# Side-chain replacements in a minibinder against an acetyl/propionyl-CoA carboxylase

The target comes from the alpha subunit of Desulfosporosinus acetyl/propionyl-CoA carboxylase.

Target sequence: MKILSSMSGLINNILVAEGKTVKSGDVVAVVESMKMLIDIKSEAAGTITKVNCQLEEFVQDGQILFELED

Starting binder: SLAVFNKLTRFLNYIKANFRKIQADPEPNEDDVRFLMMAGRKFVRVVKKAIRESGGEFEAEYREMIRQAREILRQLARILRKINQ

Folding the sequences together gives this model.
């Protein structure tokens, strides 16, 4: 399972690390673009296996930010 | 690499698109201007890193990207000063 950015912008915050368990609806990152802070949420429960982004990194809409497994 | 070049091209286009929105706004928001200035400075830093790591690949293109980003930054600074008058 992969968690994707839902917009283009800069990574404002990363709320999880490898090994963290998450539930559906948990916020895992925040992306900032002009007046907007968009919460990036997990759509599933699982354990984060990879963090594919860094603070202040430019990310595109649809870019893979995290990988998780149940 | 071509992947890095393409990502930086998309980042510059993001900056340009948002700069055009600020230019079209008769009363641009100070926070928007400051955000885009921060993004532009980050972009220049990342492109300079790409030049160092490229072995000459895309170097002319990267230097042109920096020139364009610096021009945008200069114009944003002028807009910011007008907001703060």
């Amino acid at each position: 399972m992969k968690i994707l950015s839902s917009m283009s912008g800069l990574i404002n915050n990363i709320l999880v690390a490898e090994g963290k368990t998450v539930k559906s609806g948990d916020v895992v990152a925040v992306v900032e673009s002009m007046k907007m802070l968009i919460d990036i949420k997990s759509e599933a429960a699982g354990t984060i296996t990879k963090v594919n982004c860094q603070l202040e990194e430019f990310v595109q809409d649809g870019q893979i930010l995290f990988e998780l497994e149940d | 690499s071509l992947a890095v070049f393409n990502k930086l091209t998309r980042f510059l286009n993001y900056i340009k698109a948002n700069f055009r929105k600020i230019q079209a706004d008769p009363e641009p928001n100070e926070d928007d201007v400051r955000f885009l200035m921060m993004a532009g400075r980050k972009f220049v830093r990342v492109v300079k890193k790409a030049i160092r790591e490229s072995g000459g690949e895309f170097e002319a293109e990267y230097r042109e990207m920096i020139r364009q980003a610096r021009e945008i930054l200069r114009q944003l600074a002028r807009i910011l000063r007008k907001i703060n008058q």

All structures and effects described here come from computational modelling and scoring of the interface, not from experiments.

1. What does R10→N/A17→R do in the binder's first helix? Predicted binding is about the same, so the starting design remains the baseline. N10 touches and hydrogen-bonds to target Q60 just as arginine does, and position 17 makes no lasting target contact with either side chain.

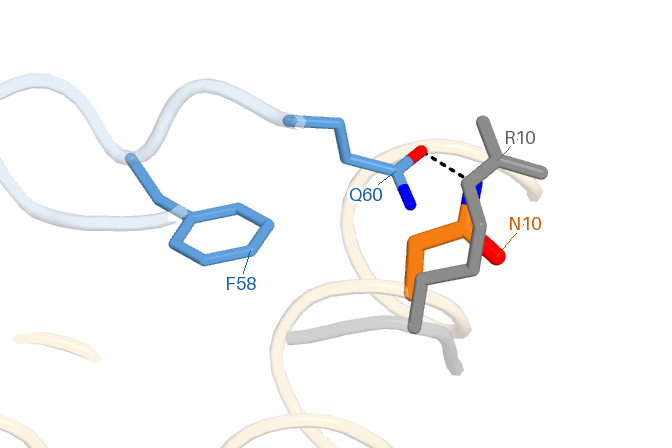
R10→N near target F58 and Q60, with the old side chain gray, the new one orange and target residues blue. Each close-up shows one of several predicted models, with close polar atoms joined by dashes; the text goes by what most predictions agree on, which may be fewer bonds.

2. How does N18→R fare, further along that helix? It underperforms in silico and is dropped. N18 rests against target M34, whereas the arginine variant cannot be placed reliably on the target. A long, charged side chain may be a poor neighbor for that methionine.

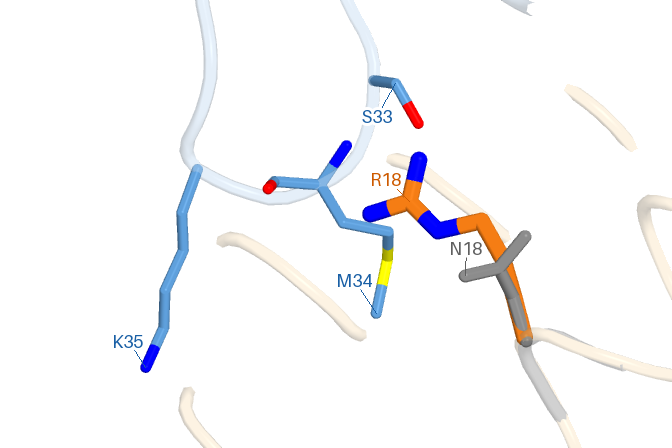
N18→R laid onto the baseline's pose, with target S33, M34 and K35.

3. Does the loop replacement N29→D matter? Predicted binding is stronger, and this becomes the baseline. N29 has no stable partner on the target, but D29 lies against target K35 and forms a salt bridge. The two side chains are similar in size, so the added negative charge probably explains the gain.

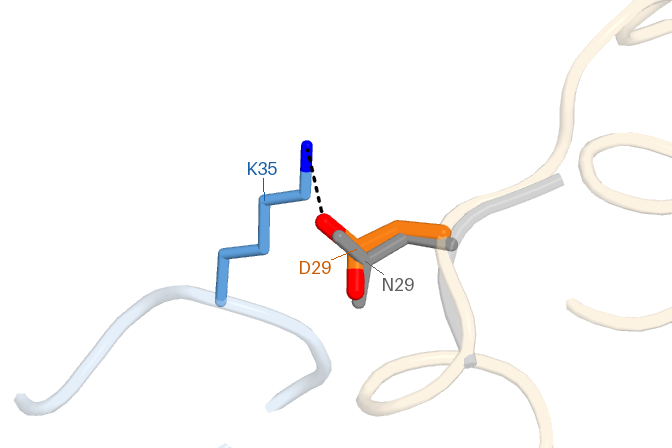
N29→D beside target K35.

4. What follows from R10→A in helix 1? The predicted effect is large and positive, and A10 is carried forward. Alanine still touches target Q60, and binder K7 gains a hydrogen bond to the backbone of target F58. A very small side chain may let the helix settle better here.

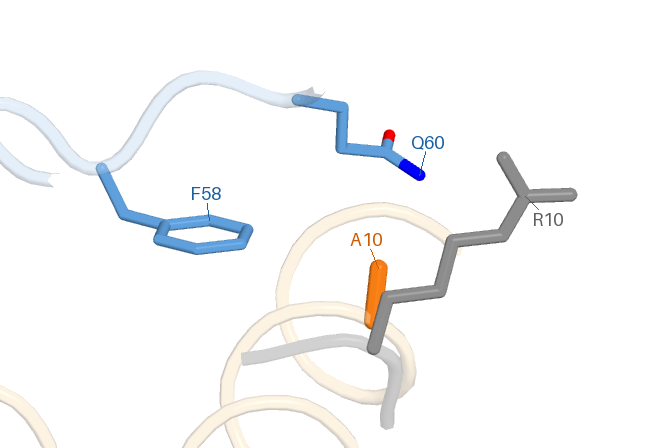
R10→A with target F58 and Q60.

5. What about reversing a charge in helix 3 with R78→E? The score hardly moves, and R78 stays. Neither side chain engages the target steadily, which likely explains the indifference.

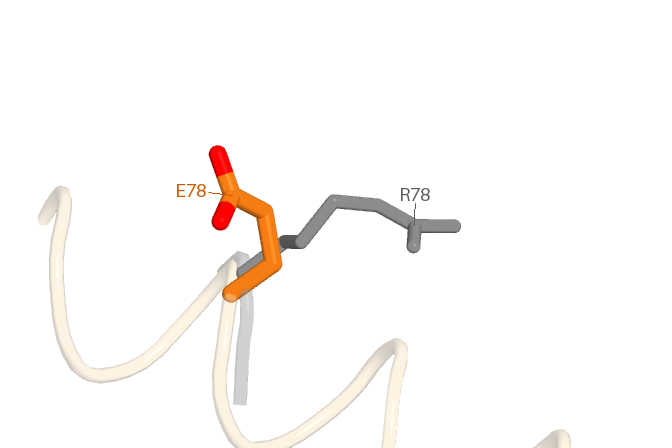
R78→E, with no target residue near enough to draw.

6. How does K42→R in helix 2 compare? It is level with the baseline in silico, so K42 remains. Both residues lie against target E56, and arginine adds a salt bridge. Such a pair need not bring a net gain, since charged groups give up favorable contact with water to form it.

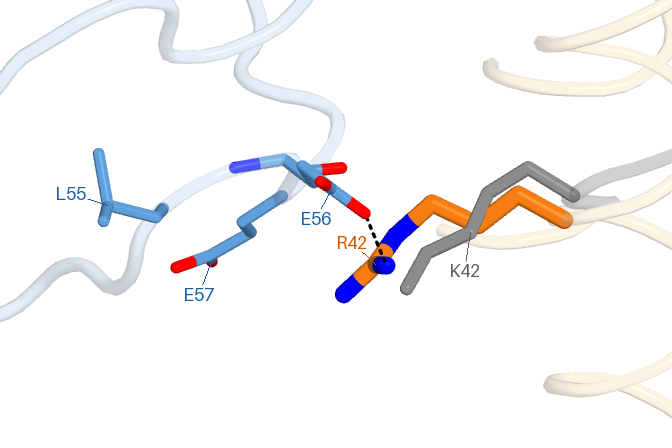
K42→R alongside target L55, E56 and E57.

7. What happens with D32→V, near the start of helix 2? The predicted effect is neutral, and the baseline stands. Valine keeps aspartate's contacts with target M34 and K35, while binder L36 comes to touch M34. Extra nonpolar contact may simply offset the loss of a negative charge near the lysine.

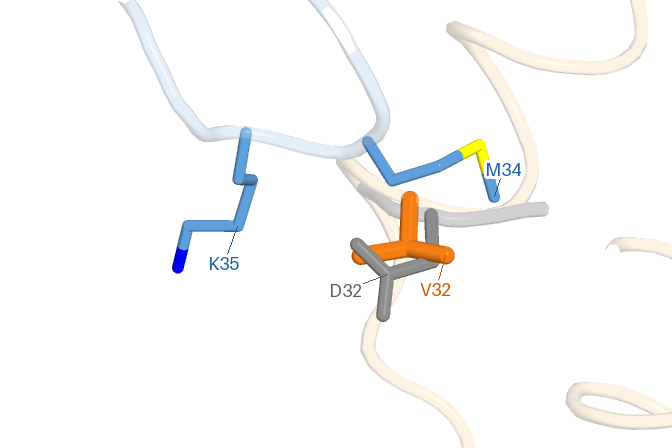
D32→V next to target M34 and K35.

8. One helical turn later, what does F35→S do? Predicted binding is far weaker, so F35 is retained. Its ring spans target L10, E32, S33 and M34, and with serine no dependable binding arrangement emerges. A small polar group presumably cannot cover this broad patch.

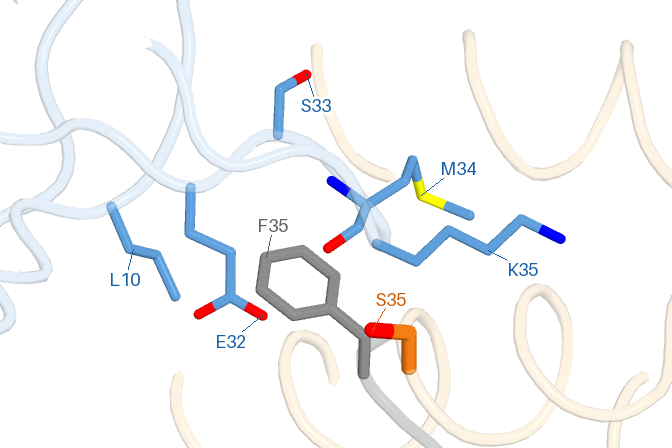
F35→S among target L10, E32, S33, M34 and K35.

9. How does helix 1 respond to N18→W? The variant is far inferior by the score and is set aside. Tryptophan reaches target K35 as well as M34, and binder K7, A10 and Y14 each gain a contact. However, Y14 loses its contact with target S8 and its hydrogen bond to target S33, and binder I22 leaves M34. The bulky ring appears to shift the binder away from more valuable interactions.

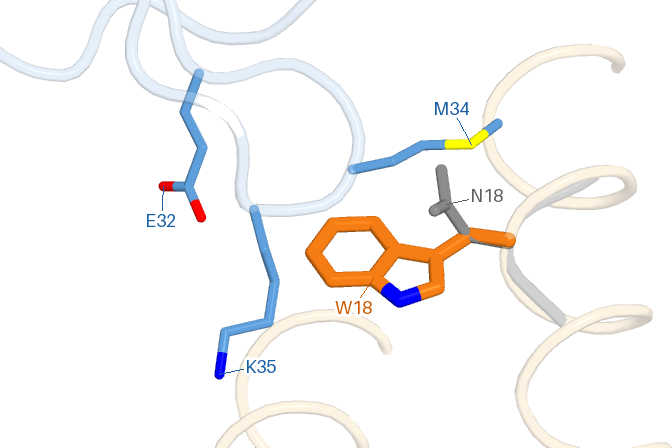
N18→W with target E32, M34 and K35, the old binder laid onto the new pose.

10. Does V4→A, near the binder's amino terminus, make a difference? Predicted binding is essentially unchanged, and V4 stays. Neither valine nor alanine has a persistent target contact here.

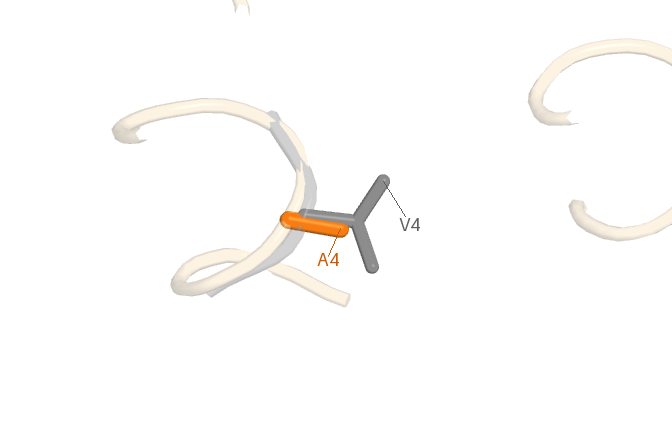
V4→A, with no target residue within drawing range.

11. What comes of M38→R in helix 2? It is computed to be favorable and joins the baseline. Methionine leans on target L10, whereas arginine forms a salt bridge with target E32. At this spot, the charge pair seems worth more than the nonpolar contact it replaces.

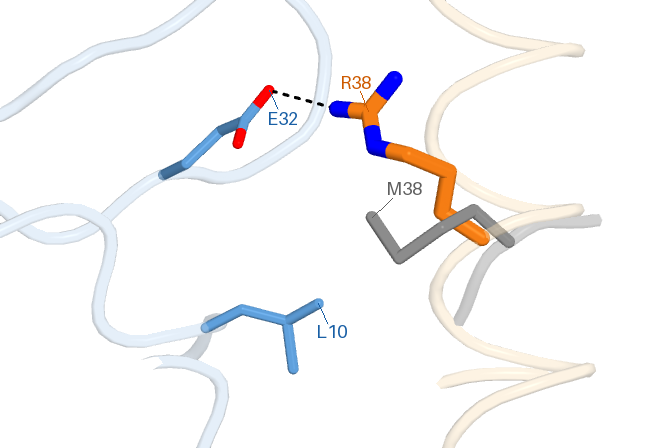
M38→R with target L10 and E32.

12. What is the effect of Y14→L in helix 1? It underperforms by a wide margin in silico, and Y14 is kept. Tyrosine covers target S8, G9 and F58 and hydrogen-bonds to target S33, while the leucine variant's placement is uncertain. Leucine lacks both the ring and the hydroxyl, and this trial cannot separate their contributions.

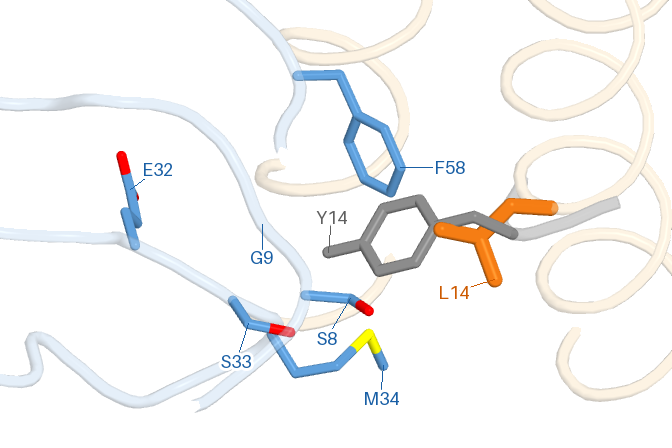
Y14→L amid target S8, G9, E32, S33, M34 and F58.

13. How does the pair N18→L/D32→N, in helices 1 and 2, perform? It is superior by the score, and both replacements enter the baseline. L18 keeps the contact with target M34, plausibly as a better nonpolar match. N32 still touches M34 and hydrogen-bonds to the backbone of target K35, but gives up the salt bridge and packing with that lysine. Binder K7 gains a hydrogen bond to target Q63. Neither replacement can be credited alone.

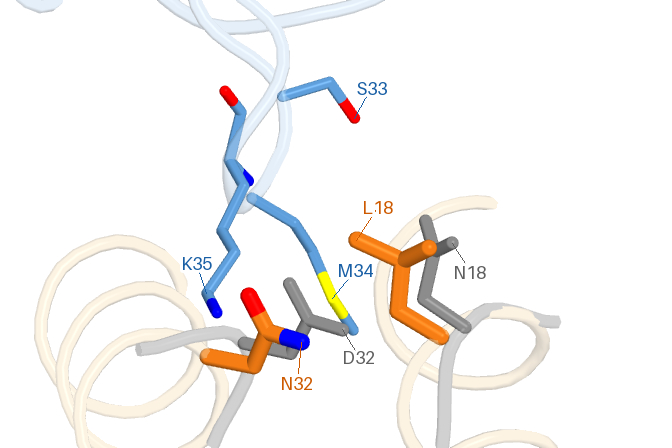
N18→L/D32→N around target S33, M34 and K35.

14. Does K7→Y in helix 1 shift the balance? The computed result is about even, so K7 remains. Tyrosine preserves the packing and backbone hydrogen bond with target F58, but loses the salt bridge to target E57 and the hydrogen bond to target Q63. Binder K42 also parts from target E56. The contacts do not explain why these losses cost so little.

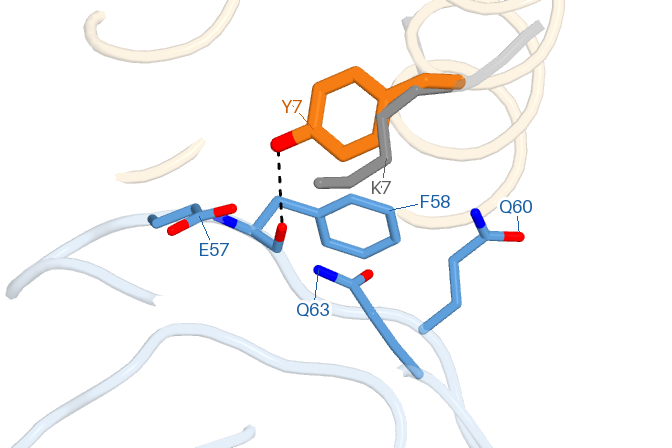
K7→Y near target E57, F58, Q60 and Q63.

15. What about L18→V in the same helix? The predicted effect is negative, and L18 stays. Valine still touches target M34, but binder I22 no longer does, and binder K7 loses its hydrogen bond to target Q63. Both side chains are nonpolar, so valine's shorter, beta-branched shape is the likely cause.

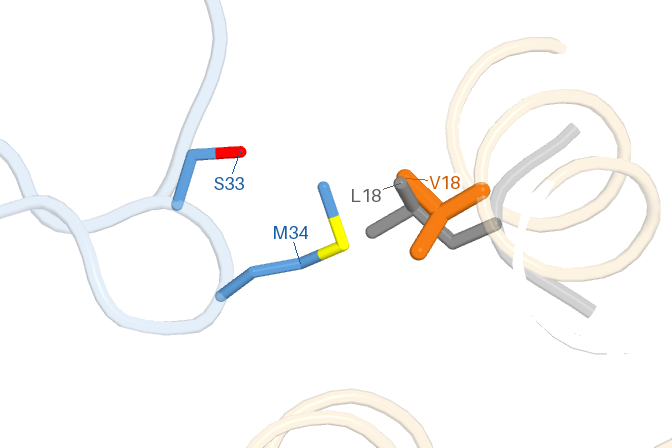
L18→V beside target S33 and M34.

16. Where does F11→L, also in helix 1, leave the design? It is computed to be strongly unfavorable and is discarded. F11 sits against target L10 and F58, and modelling gives no trustworthy complex with leucine. This patch seems to need the size or flat face of the ring.

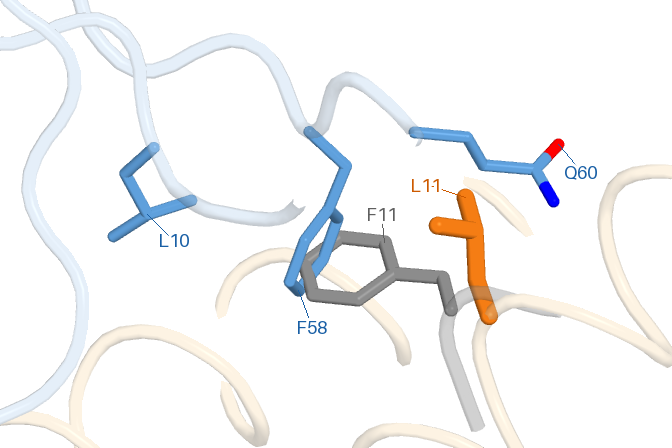
F11→L with target L10, F58 and Q60.

17. How does R38→I in helix 2 turn out? Predicted binding is weaker, so R38 is retained. Isoleucine loses the salt bridge to target E32 and finds no steady contact in return, while binder N32 loses its hydrogen bond to the backbone of target K35. This supports the inference that the charge pair is useful.

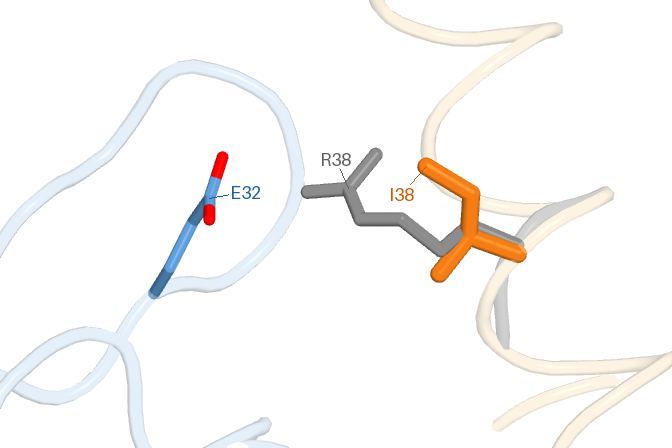
R38→I near target E32.

The best design overall carries R10→A/N18→L/N29→D/D32→N/M38→R, and its predicted binding is far stronger than that of the start, with a confidently modelled interface.

Final binder: SLAVFNKLTAFLNYIKALFRKIQADPEPDEDNVRFLMRAGRKFVRVVKKAIRESGGEFEAEYREMIRQAREILRQLARILRKINQ

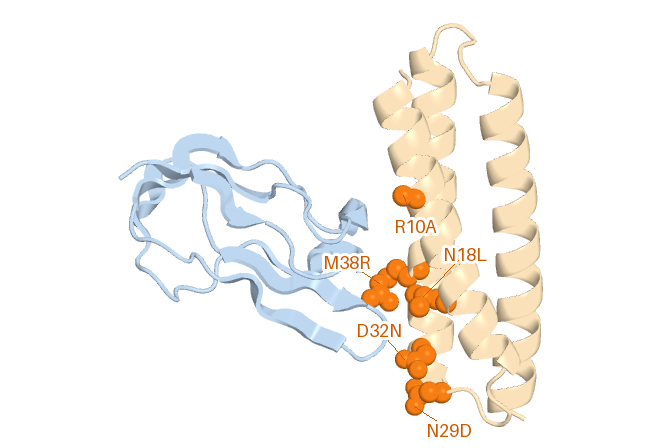
The final complex, with the target pale blue, the binder pale orange and side chains that differ from the start as orange spheres.

Against this target, the predictions favor an aromatic core of binder F11, Y14 and F35, covering target S8 to L10, E32 to M34, and F58. Beside it, they favor a small alanine at binder position 10, and leucine at 18 sharing target M34 with binder I22 and N32. Around the core, they favor complementary charges: binder D29 for target K35 and binder R38 for target E32. Binder positions 7, 32 and 42 touch the target but tolerate the alternatives tried, while the replacements at 4 and 78 matter little.

The predictions argue against exchanging the core rings for smaller side chains, putting arginine, tryptophan or valine at 18, or giving up the charge at 38. They also caution against adding bulk that makes new contacts while pulling Y14 and I22 from their partners on the target.